# Side-chain requirements of a minibinder against a clostridial DUF3006 protein

The target was a DUF3006 family protein from Clostridia, or possibly one domain of it: MIYTVKRIEEDLDFGCEERPKGMPVMAIVTLMDSSGEEIRIKAEDAMLYECNINEGDKVCLDANNKLEKVK

The starting design was a minibinder of 81 residues: SEAEARAQFEIALEILADLRYFYKHEADKKSPEEVERFIKENEAILGEITDPKLKMWRKRIGTMLNKLREKVEEKKKAKNQ

Predicted starting complex, target first:
């Protein structure tokens, strides 16, 4: 299934708030399907950077629920 | 270049981590002047994050800085009441 990235925002409700600096930071990614239904997932900022995933991009979820950019 | 973009990305992540921590745990304990100083320090560093690949991270940093500005205004209004 192909989604559009609607929004990427801070996870201010992250459970471990005392984690040391430099530990992986998760973002909340809101995905929207063709019918307008939304789902929210957590993704590492490093992965979003390395895969060049931004708001407006088309993505899919692999078998492990990881984001992959669609061209 | 990609090396330049990666260096800016690492800086952006450090800023975001510092902003989230300060917002959640420190800002309420600080005077408006202390929060303003923290904002100015991070705005200076944000100005060096210019690579187009980092637009989304610049936006998120800006959002956190605006949340801190809202706290400053709340503190100032409380002092004037």
């Amino acid at each position: 299934m192909i989604y559009t990235v609607k929004r990427i925002e801070e996870d201010l409700d992250f459970g471990c708030e005392e984690r040391p600096k430099g530990m992986p930071v998760m973002a909340i990614v809101t995905l929207m399907d063709s019918s307008g239904e939304e789902i929210r997932i957590k993704a590492e900022d490093a992965m979003l950077y390395e895969c060049n995933i931004n708001e407006g991009d088309k993505v899919c979820l692999d078998a492990n629920n990881k984001l992959e950019k669609v061209k | 270049s990609e090396a330049e973009a990666r260096a800016q990305f690492e800086i952006a992540l450090e800023i975001l981590a510092d902003l989230r921590y300060f917002y959640k745990h420190e800002a309420d304990k600080k005077s408006p002047e202390e929060v303003e100083r923290f904002i100015k320090e991070n705005e200076a560093i944000l100005g060096e994050i210019t690579d187009p690949k980092l637009k989304m991270w610049r936006k998120r940093i800006g959002t956190m800085l605006n949340k801190l500005r809202e706290k400053v205004e709340e503190k100032k209004k409380a002092k004037n009441q």

The site was largely acidic. The target's Asp45, Tyr49 and Glu50 lay on a helix, while its Glu10 began a loop that carried Leu12, Cys16, Glu17 and Glu18. The binder faced this surface with its first and third helices.

All structures and binding effects described here, however plausible, were computed rather than measured. Each trial mutated the best design so far, called the parent, and was compared with it. Residues belong to the binder unless assigned to the target.

## The third helix at the target's Glu10

The variant taking methionine 64 to histidine, assessed against the target, showed a large loss in predicted affinity. Met64 had rested against the target's Glu10 and Leu12, and a flexible, nonpolar chain probably suited that spot better than a polar ring. The variant could not be placed reliably on the target.

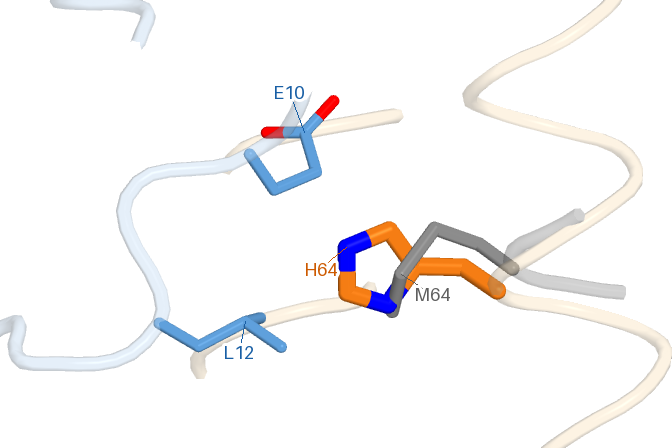
Methionine 64 to histidine beside the target's Glu10 and Leu12, with the old side chain gray, the new one orange and target residues blue. Each close-up shows one of several predicted models, with close polar atoms joined by dashes; the text counts only contacts that most of the models share.

The predicted effect of arginine 60 to valine on binding was strongly negative. Arg60 had formed salt bridges with the target's Glu10 and Asp45 and lain against its Ile8. Valine lacks the charge and reach to link these carboxylates, which may explain why no dependable complex emerged.

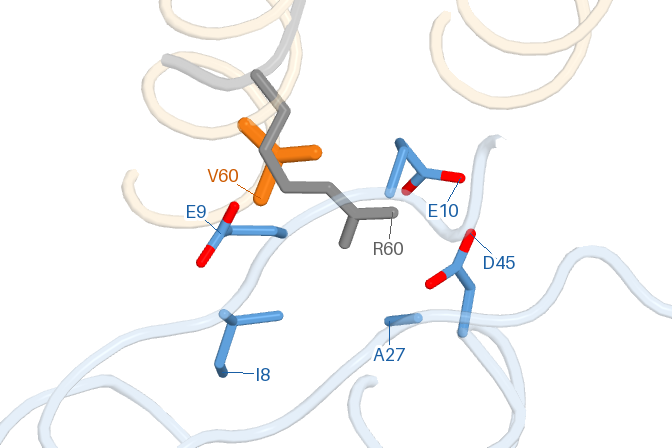
Arginine 60 to valine among the target's Ile8, Glu10 and Asp45.

## The target's loop and Asp45

One trial combined tyrosine 21 to serine, lysine 24 to methionine, histidine 25 to phenylalanine and tryptophan 57 to arginine; the computed verdict was beneficial. Ser21, like the tyrosine, only grazed the target. Met24 lay against the target's Leu12, where lysine had bonded to the backbone, and Phe25 covered the target's Glu17 and Glu18, which histidine had scarcely reached.

Arg57 replaced tryptophan's hydrogen bond to the target's Asp45 with a salt bridge and a bond to that residue's backbone. Meanwhile Arg20 left the target's Glu10 and Leu12 for the backbone of its Asp11. Charge pairing and loop packing may both have helped, and all four mutations were carried forward.

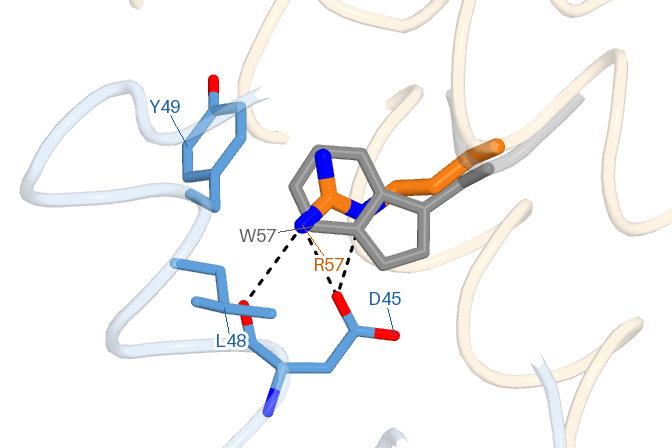
Tryptophan 57 to arginine beside the target's Asp45, Leu48 and Tyr49.

A variant with alanine 5 to valine, arginine 20 to lysine, phenylalanine 25 to isoleucine and lysine 59 to leucine lost much predicted affinity. Val5 reached the target's Tyr49 and Ile25 stayed on the loop. Lys20 traded the backbone bond at the target's Asp11 for a salt bridge with its Glu10, while Leu59 forfeited the bridge to its Glu55. Either lost interaction could have mattered.

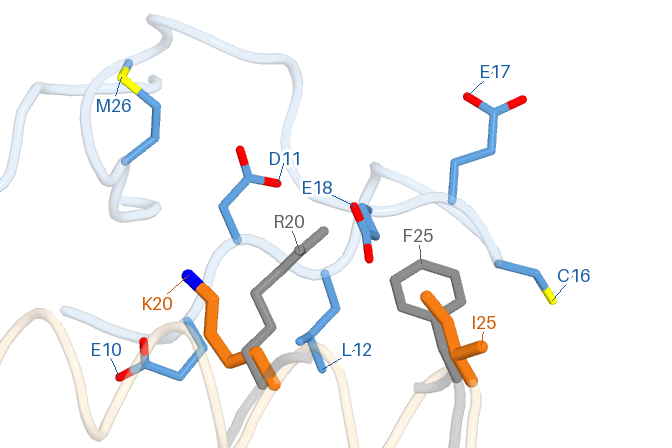
Arginine 20 to lysine and phenylalanine 25 to isoleucine near the target's Glu10, Asp11, Leu12 and Glu17.

The modelled effect of arginine 20 to isoleucine alone was strongly negative. An aliphatic side chain cannot donate the hydrogen bond that Arg20 had made to the backbone of the target's Asp11, a plausible cause, although the variant's own contacts remained uncertain.

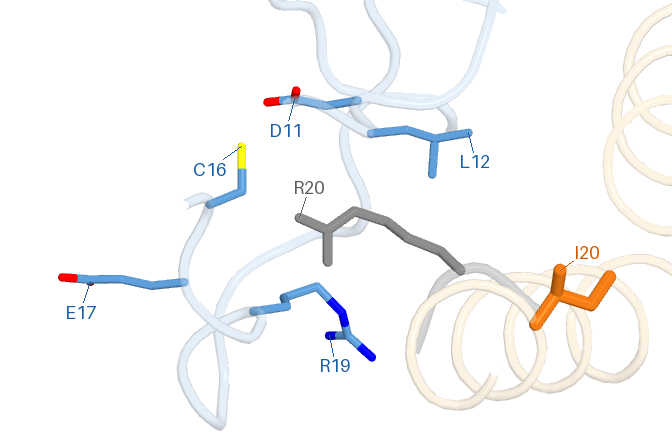
Arginine 20 to isoleucine, laid onto the parent's pose, near the target's Asp11, Leu12 and Glu17.

Alanine 5 to glycine, alanine 17 to leucine, arginine 20 to proline and phenylalanine 25 to leucine were assessed together; the predicted verdict was highly detrimental. New contacts did form, with Leu17 meeting the target's Arg19 and Val25, and Pro20 and Leu25 its Phe14. However, the bond to the target's Asp11 disappeared, Lys67 left the target's Leu12, and proline may have strained the first helix.

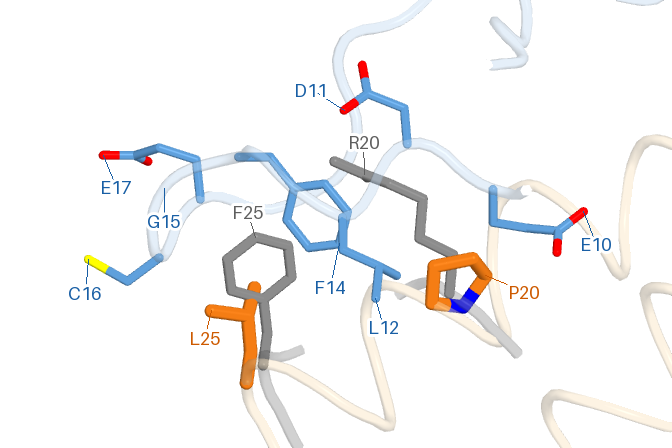
Arginine 20 to proline and phenylalanine 25 to leucine beside the target's Asp11, Leu12, Phe14 and Cys16.

## The centre of the site

The variant combining leucine 13 to valine, lysine 53 to histidine, lysine 59 to tyrosine and arginine 60 to glutamate showed a steep fall in computed affinity. It shortened a side chain facing the target's Val25 and removed the positive partners of the target's Glu10, Asp45 and Glu55. Repulsion of Glu60 seemed likely, but no trustworthy complex was available to confirm it.

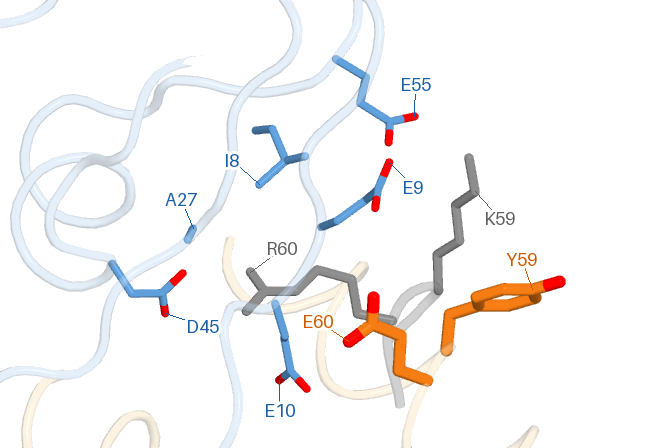
Arginine 60 to glutamate and lysine 59 to tyrosine near the target's Glu10, Asp45 and Glu55.

The predicted effect of leucine 13 to isoleucine on binding was positive. Both isomers sat against the target's Val25 and Asp45 from the first helix, so the contacts did not explain the gain. Ile13 passed into the parent.

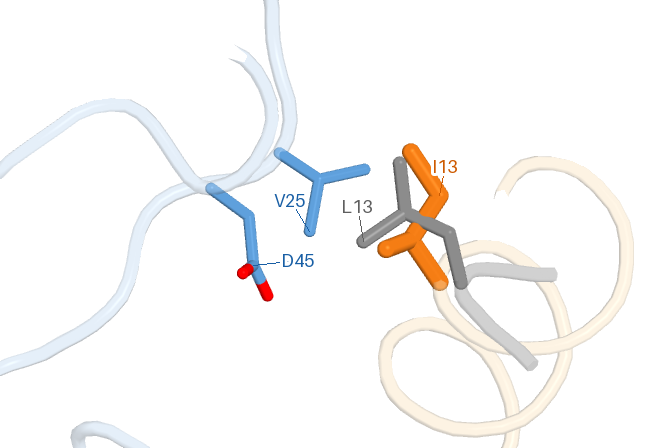
Leucine 13 to isoleucine beside the target's Val25 and Asp45.

For leucine 16 to alanine, the computed verdict was severely detrimental. Leu16 had leaned on the target's Glu10, which a lone methyl group probably could not reach, and the variant found no well-defined position on the target.

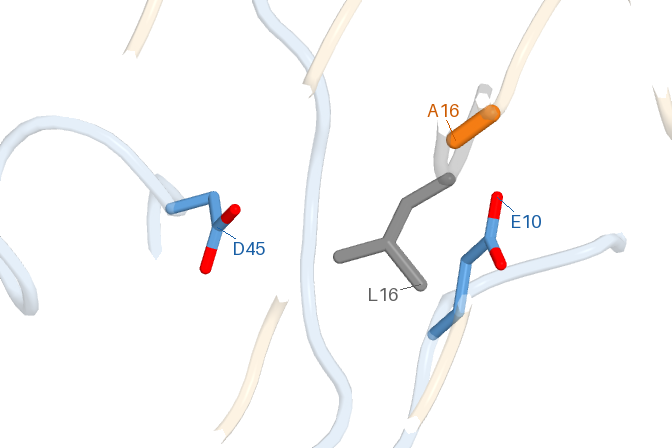
Leucine 16 to alanine near the target's Glu10 and Asp45.

The arginine 57 to glutamate variant showed a large loss in predicted affinity. A carboxylate replaced a salt-bridge partner of the target's Asp45, presumably turning attraction into repulsion, and no reliable complex was obtained.

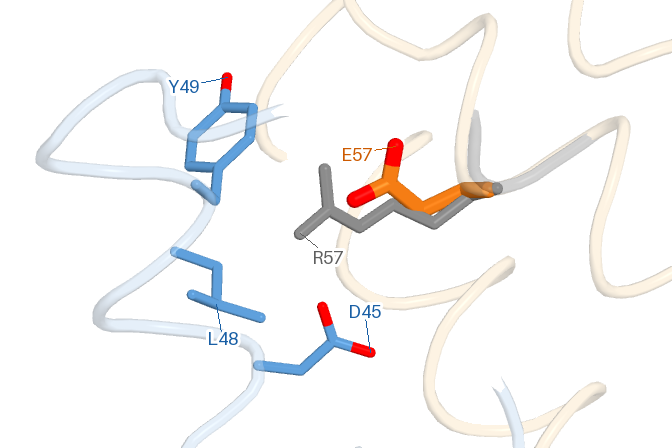
Arginine 57 to glutamate, laid onto the parent's pose, beside the target's Asp45, Leu48 and Tyr49.

## The rim of the first helix

The joint effect of glutamate 4 to valine, isoleucine 15 to valine, glutamate 26 to glutamine and aspartate 28 to proline on predicted binding was positive. None of the new residues touched the target consistently. Glu26, however, had lain near the target's Glu18, and shedding acidic side chains may have eased repulsion. Ser21 now hydrogen-bonded to that same glutamate, and Arg60 regained its packing against the target's Glu10. All four mutations were retained.

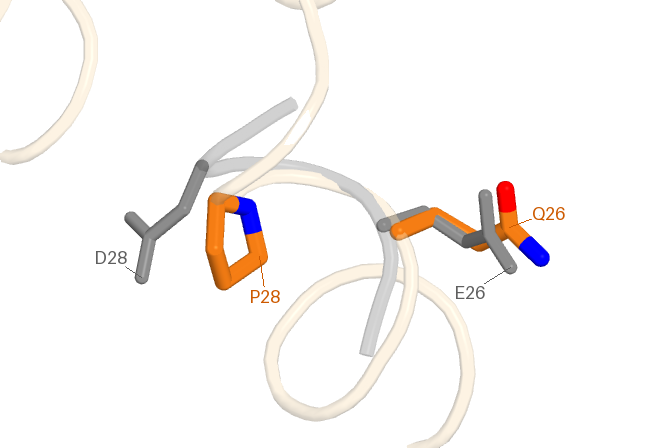
Glutamate 26 to glutamine and aspartate 28 to proline, with no target residue near enough to draw.

## Contacts with the target's Leu12 and Asp45

Isoleucine 13 to leucine, methionine 24 to isoleucine, arginine 57 to leucine and lysine 67 to glutamine were together predicted to be highly detrimental. Leu57 could not pair with the target's Asp45, Ile24 held the target's Leu12 but missed its Cys16, and Gln67 only brushed that leucine. Arg6 also came away from the target's Tyr49, so the losses spanned the site.

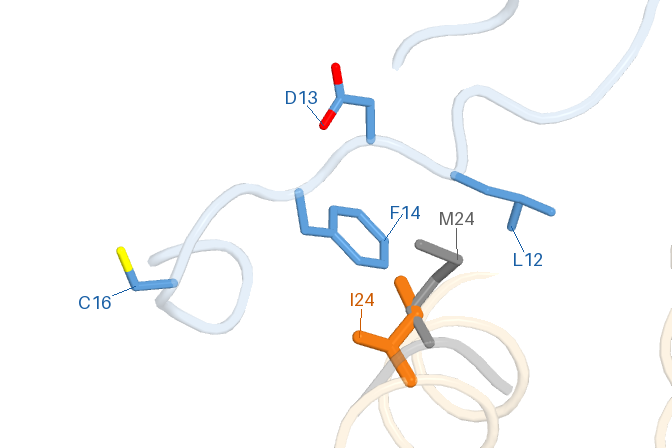
Methionine 24 to isoleucine near the target's Leu12 and Cys16.

The arginine 57 to tyrosine variant fell sharply in modelled affinity. The ring still met the target's Tyr49 but made no bond to its Asp45, suggesting that packing could not substitute for charge here. Arg20 also lost a bond it had made in the parent to the backbone of the target's Glu17, and Met24 left the target's Cys16.

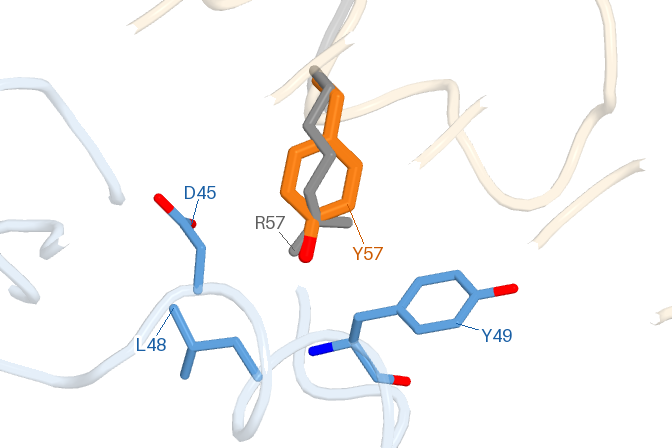
Arginine 57 to tyrosine beside the target's Asp45, Leu48 and Tyr49.

The predicted effect of returning methionine 24 to lysine was negative. Lysine stayed on the target's Leu12 and bonded to the backbone of its Phe14 and Gly15, but lost its Cys16, while Arg20 again released the target's Glu17. The new polar bonds apparently did not repay these losses.

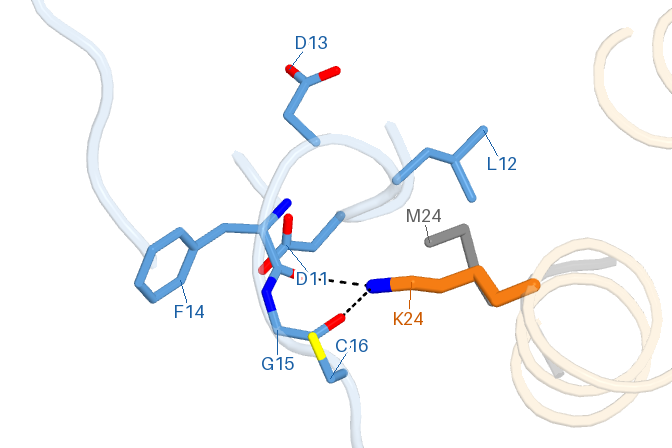
Methionine 24 to lysine among the target's Leu12, Phe14, Gly15 and Cys16.

The reversion of isoleucine 13 to leucine was assessed alone; the computed verdict was inconsequential. Contact with the target's Val25 and Asp45 persisted, although Arg6 no longer lay against the target's Tyr49. Isoleucine's earlier advantage was thus not evident in this background, but the parent kept Ile13.

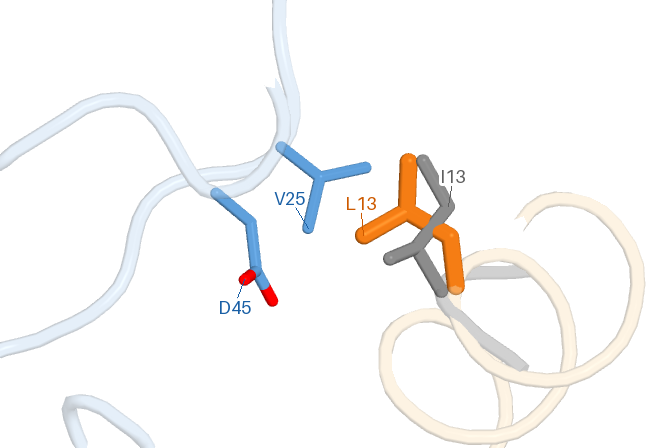
Isoleucine 13 to leucine beside the target's Val25 and Asp45.

## Around the target's Tyr49

A variant with arginine 6 to lysine, glutamate 14 to tryptophan, leucine 54 to phenylalanine and arginine 60 to methionine lost much predicted affinity. Arg6 and Leu54 had both contacted the target's Tyr49, and their replacements could not be located with confidence. As with valine earlier, removing the charge of Arg60 may alone have sufficed.

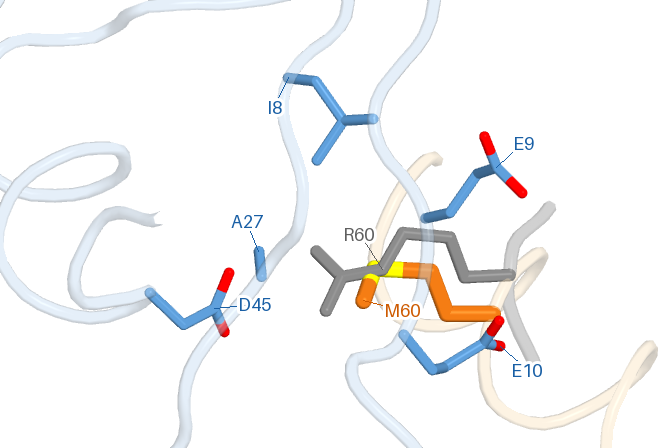
Arginine 60 to methionine among the target's Ile8, Glu10 and Asp45.

The computed effect of glutamate 2 to lysine, arginine 6 to tyrosine, alanine 17 to glycine and leucine 54 to tyrosine was strongly negative. Tyr6 could not reproduce arginine's salt bridge with the target's Glu50, and glycine may have loosened the first helix. Without a credible complex, these remained conjectures.

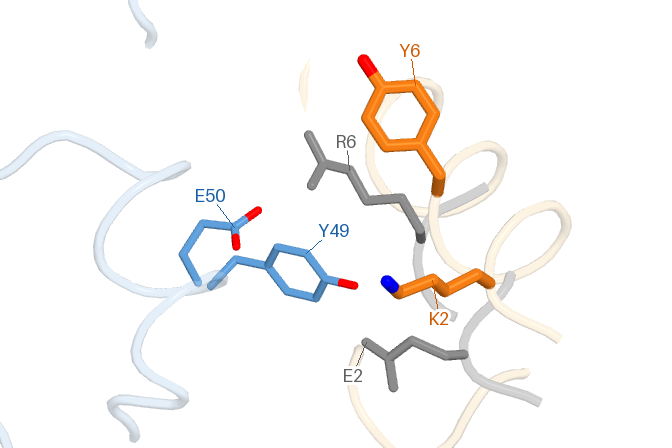
Arginine 6 to tyrosine and glutamate 2 to lysine near the target's Tyr49 and Glu50.

For isoleucine 13 to threonine, lysine 30 to methionine, arginine 57 to leucine and lysine 75 to methionine, the predicted verdict was highly detrimental. Thr13 hardly reached the target's Val25 and Asp45, and Leu57 again gave up the salt bridge to that aspartate. Positions 30 and 75 lay outside the interface, though losing their charges may have weakened long-range attraction.

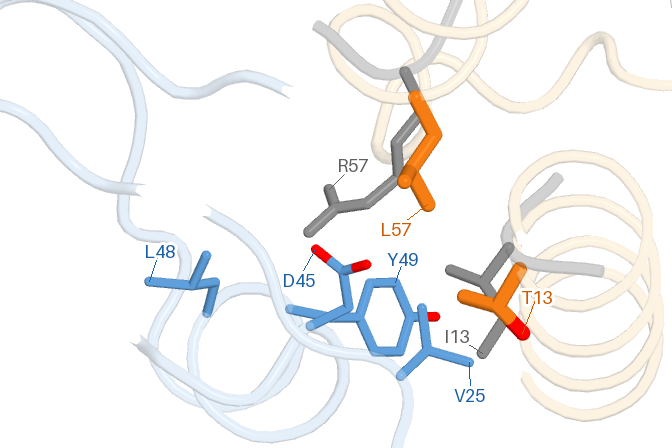
Arginine 57 to leucine and isoleucine 13 to threonine beside the target's Val25, Asp45 and Tyr49.

The variant carrying phenylalanine 9 to tyrosine, isoleucine 13 to leucine, glutamate 14 to methionine and phenylalanine 25 to tryptophan showed a large loss in predicted affinity. Tyr9 gained hydrogen bonds to the target's Asp45 and Ala46 backbone, but Arg6 left the target's Tyr49. Trp25 shifted off the target's Cys16 and Glu17, and Arg20 lost its bond to the latter. The larger aromatics may have displaced their neighbours.

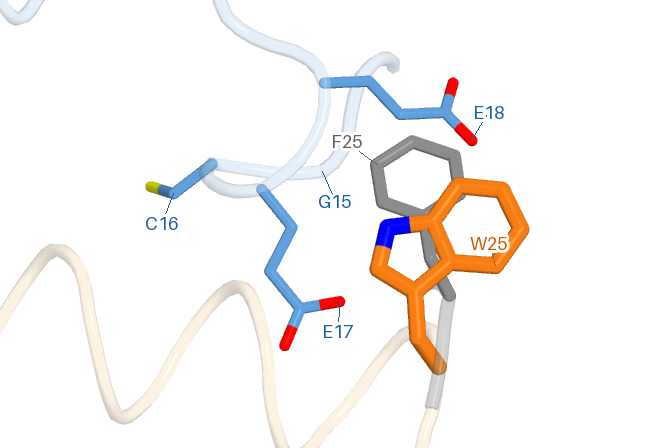
Phenylalanine 25 to tryptophan beside the target's Gly15, Cys16, Glu17 and Glu18.

## The interface as a whole

The best design, predicted to bind far better than the start, carried Val4, Ile13, Val15, Ser21, Met24, Phe25, Gln26, Pro28 and Arg57: SEAVARAQFEIAIEVLADLRSFYMFQAPKKSPEEVERFIKENEAILGEITDPKLKMRRKRIGTMLNKLREKVEEKKKAKNQ

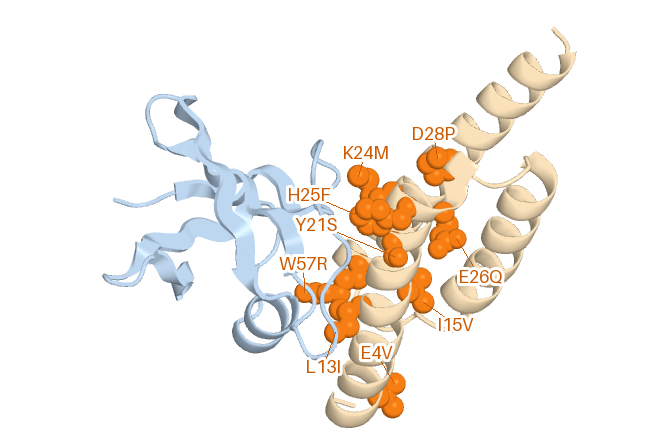
The final complex, with the target pale blue, the binder pale orange and side chains that differ from the start as orange spheres.

The predictions favored arginine at positions 57 and 60, to pair with the target's Asp45 and Glu10, and at position 20, to bond to the backbone of the target's loop. Around these they favored nonpolar side chains of sufficient reach: isoleucine or leucine at 13, leucine at 16, and methionine at 24 and 64 beside the target's Leu12. Arg6, Phe9 and Leu54 on the target's Tyr49, Phe25 on its loop and Lys59 at its Glu55 also belonged to the favored interface, but were varied only in combinations.

The predictions disfavored acidic residues facing the target's carboxylates, neutral replacements for the interface arginines and, less certainly, proline or glycine in the middle of the first helix. Extra contacts were no advantage when they came at the cost of these anchoring interactions.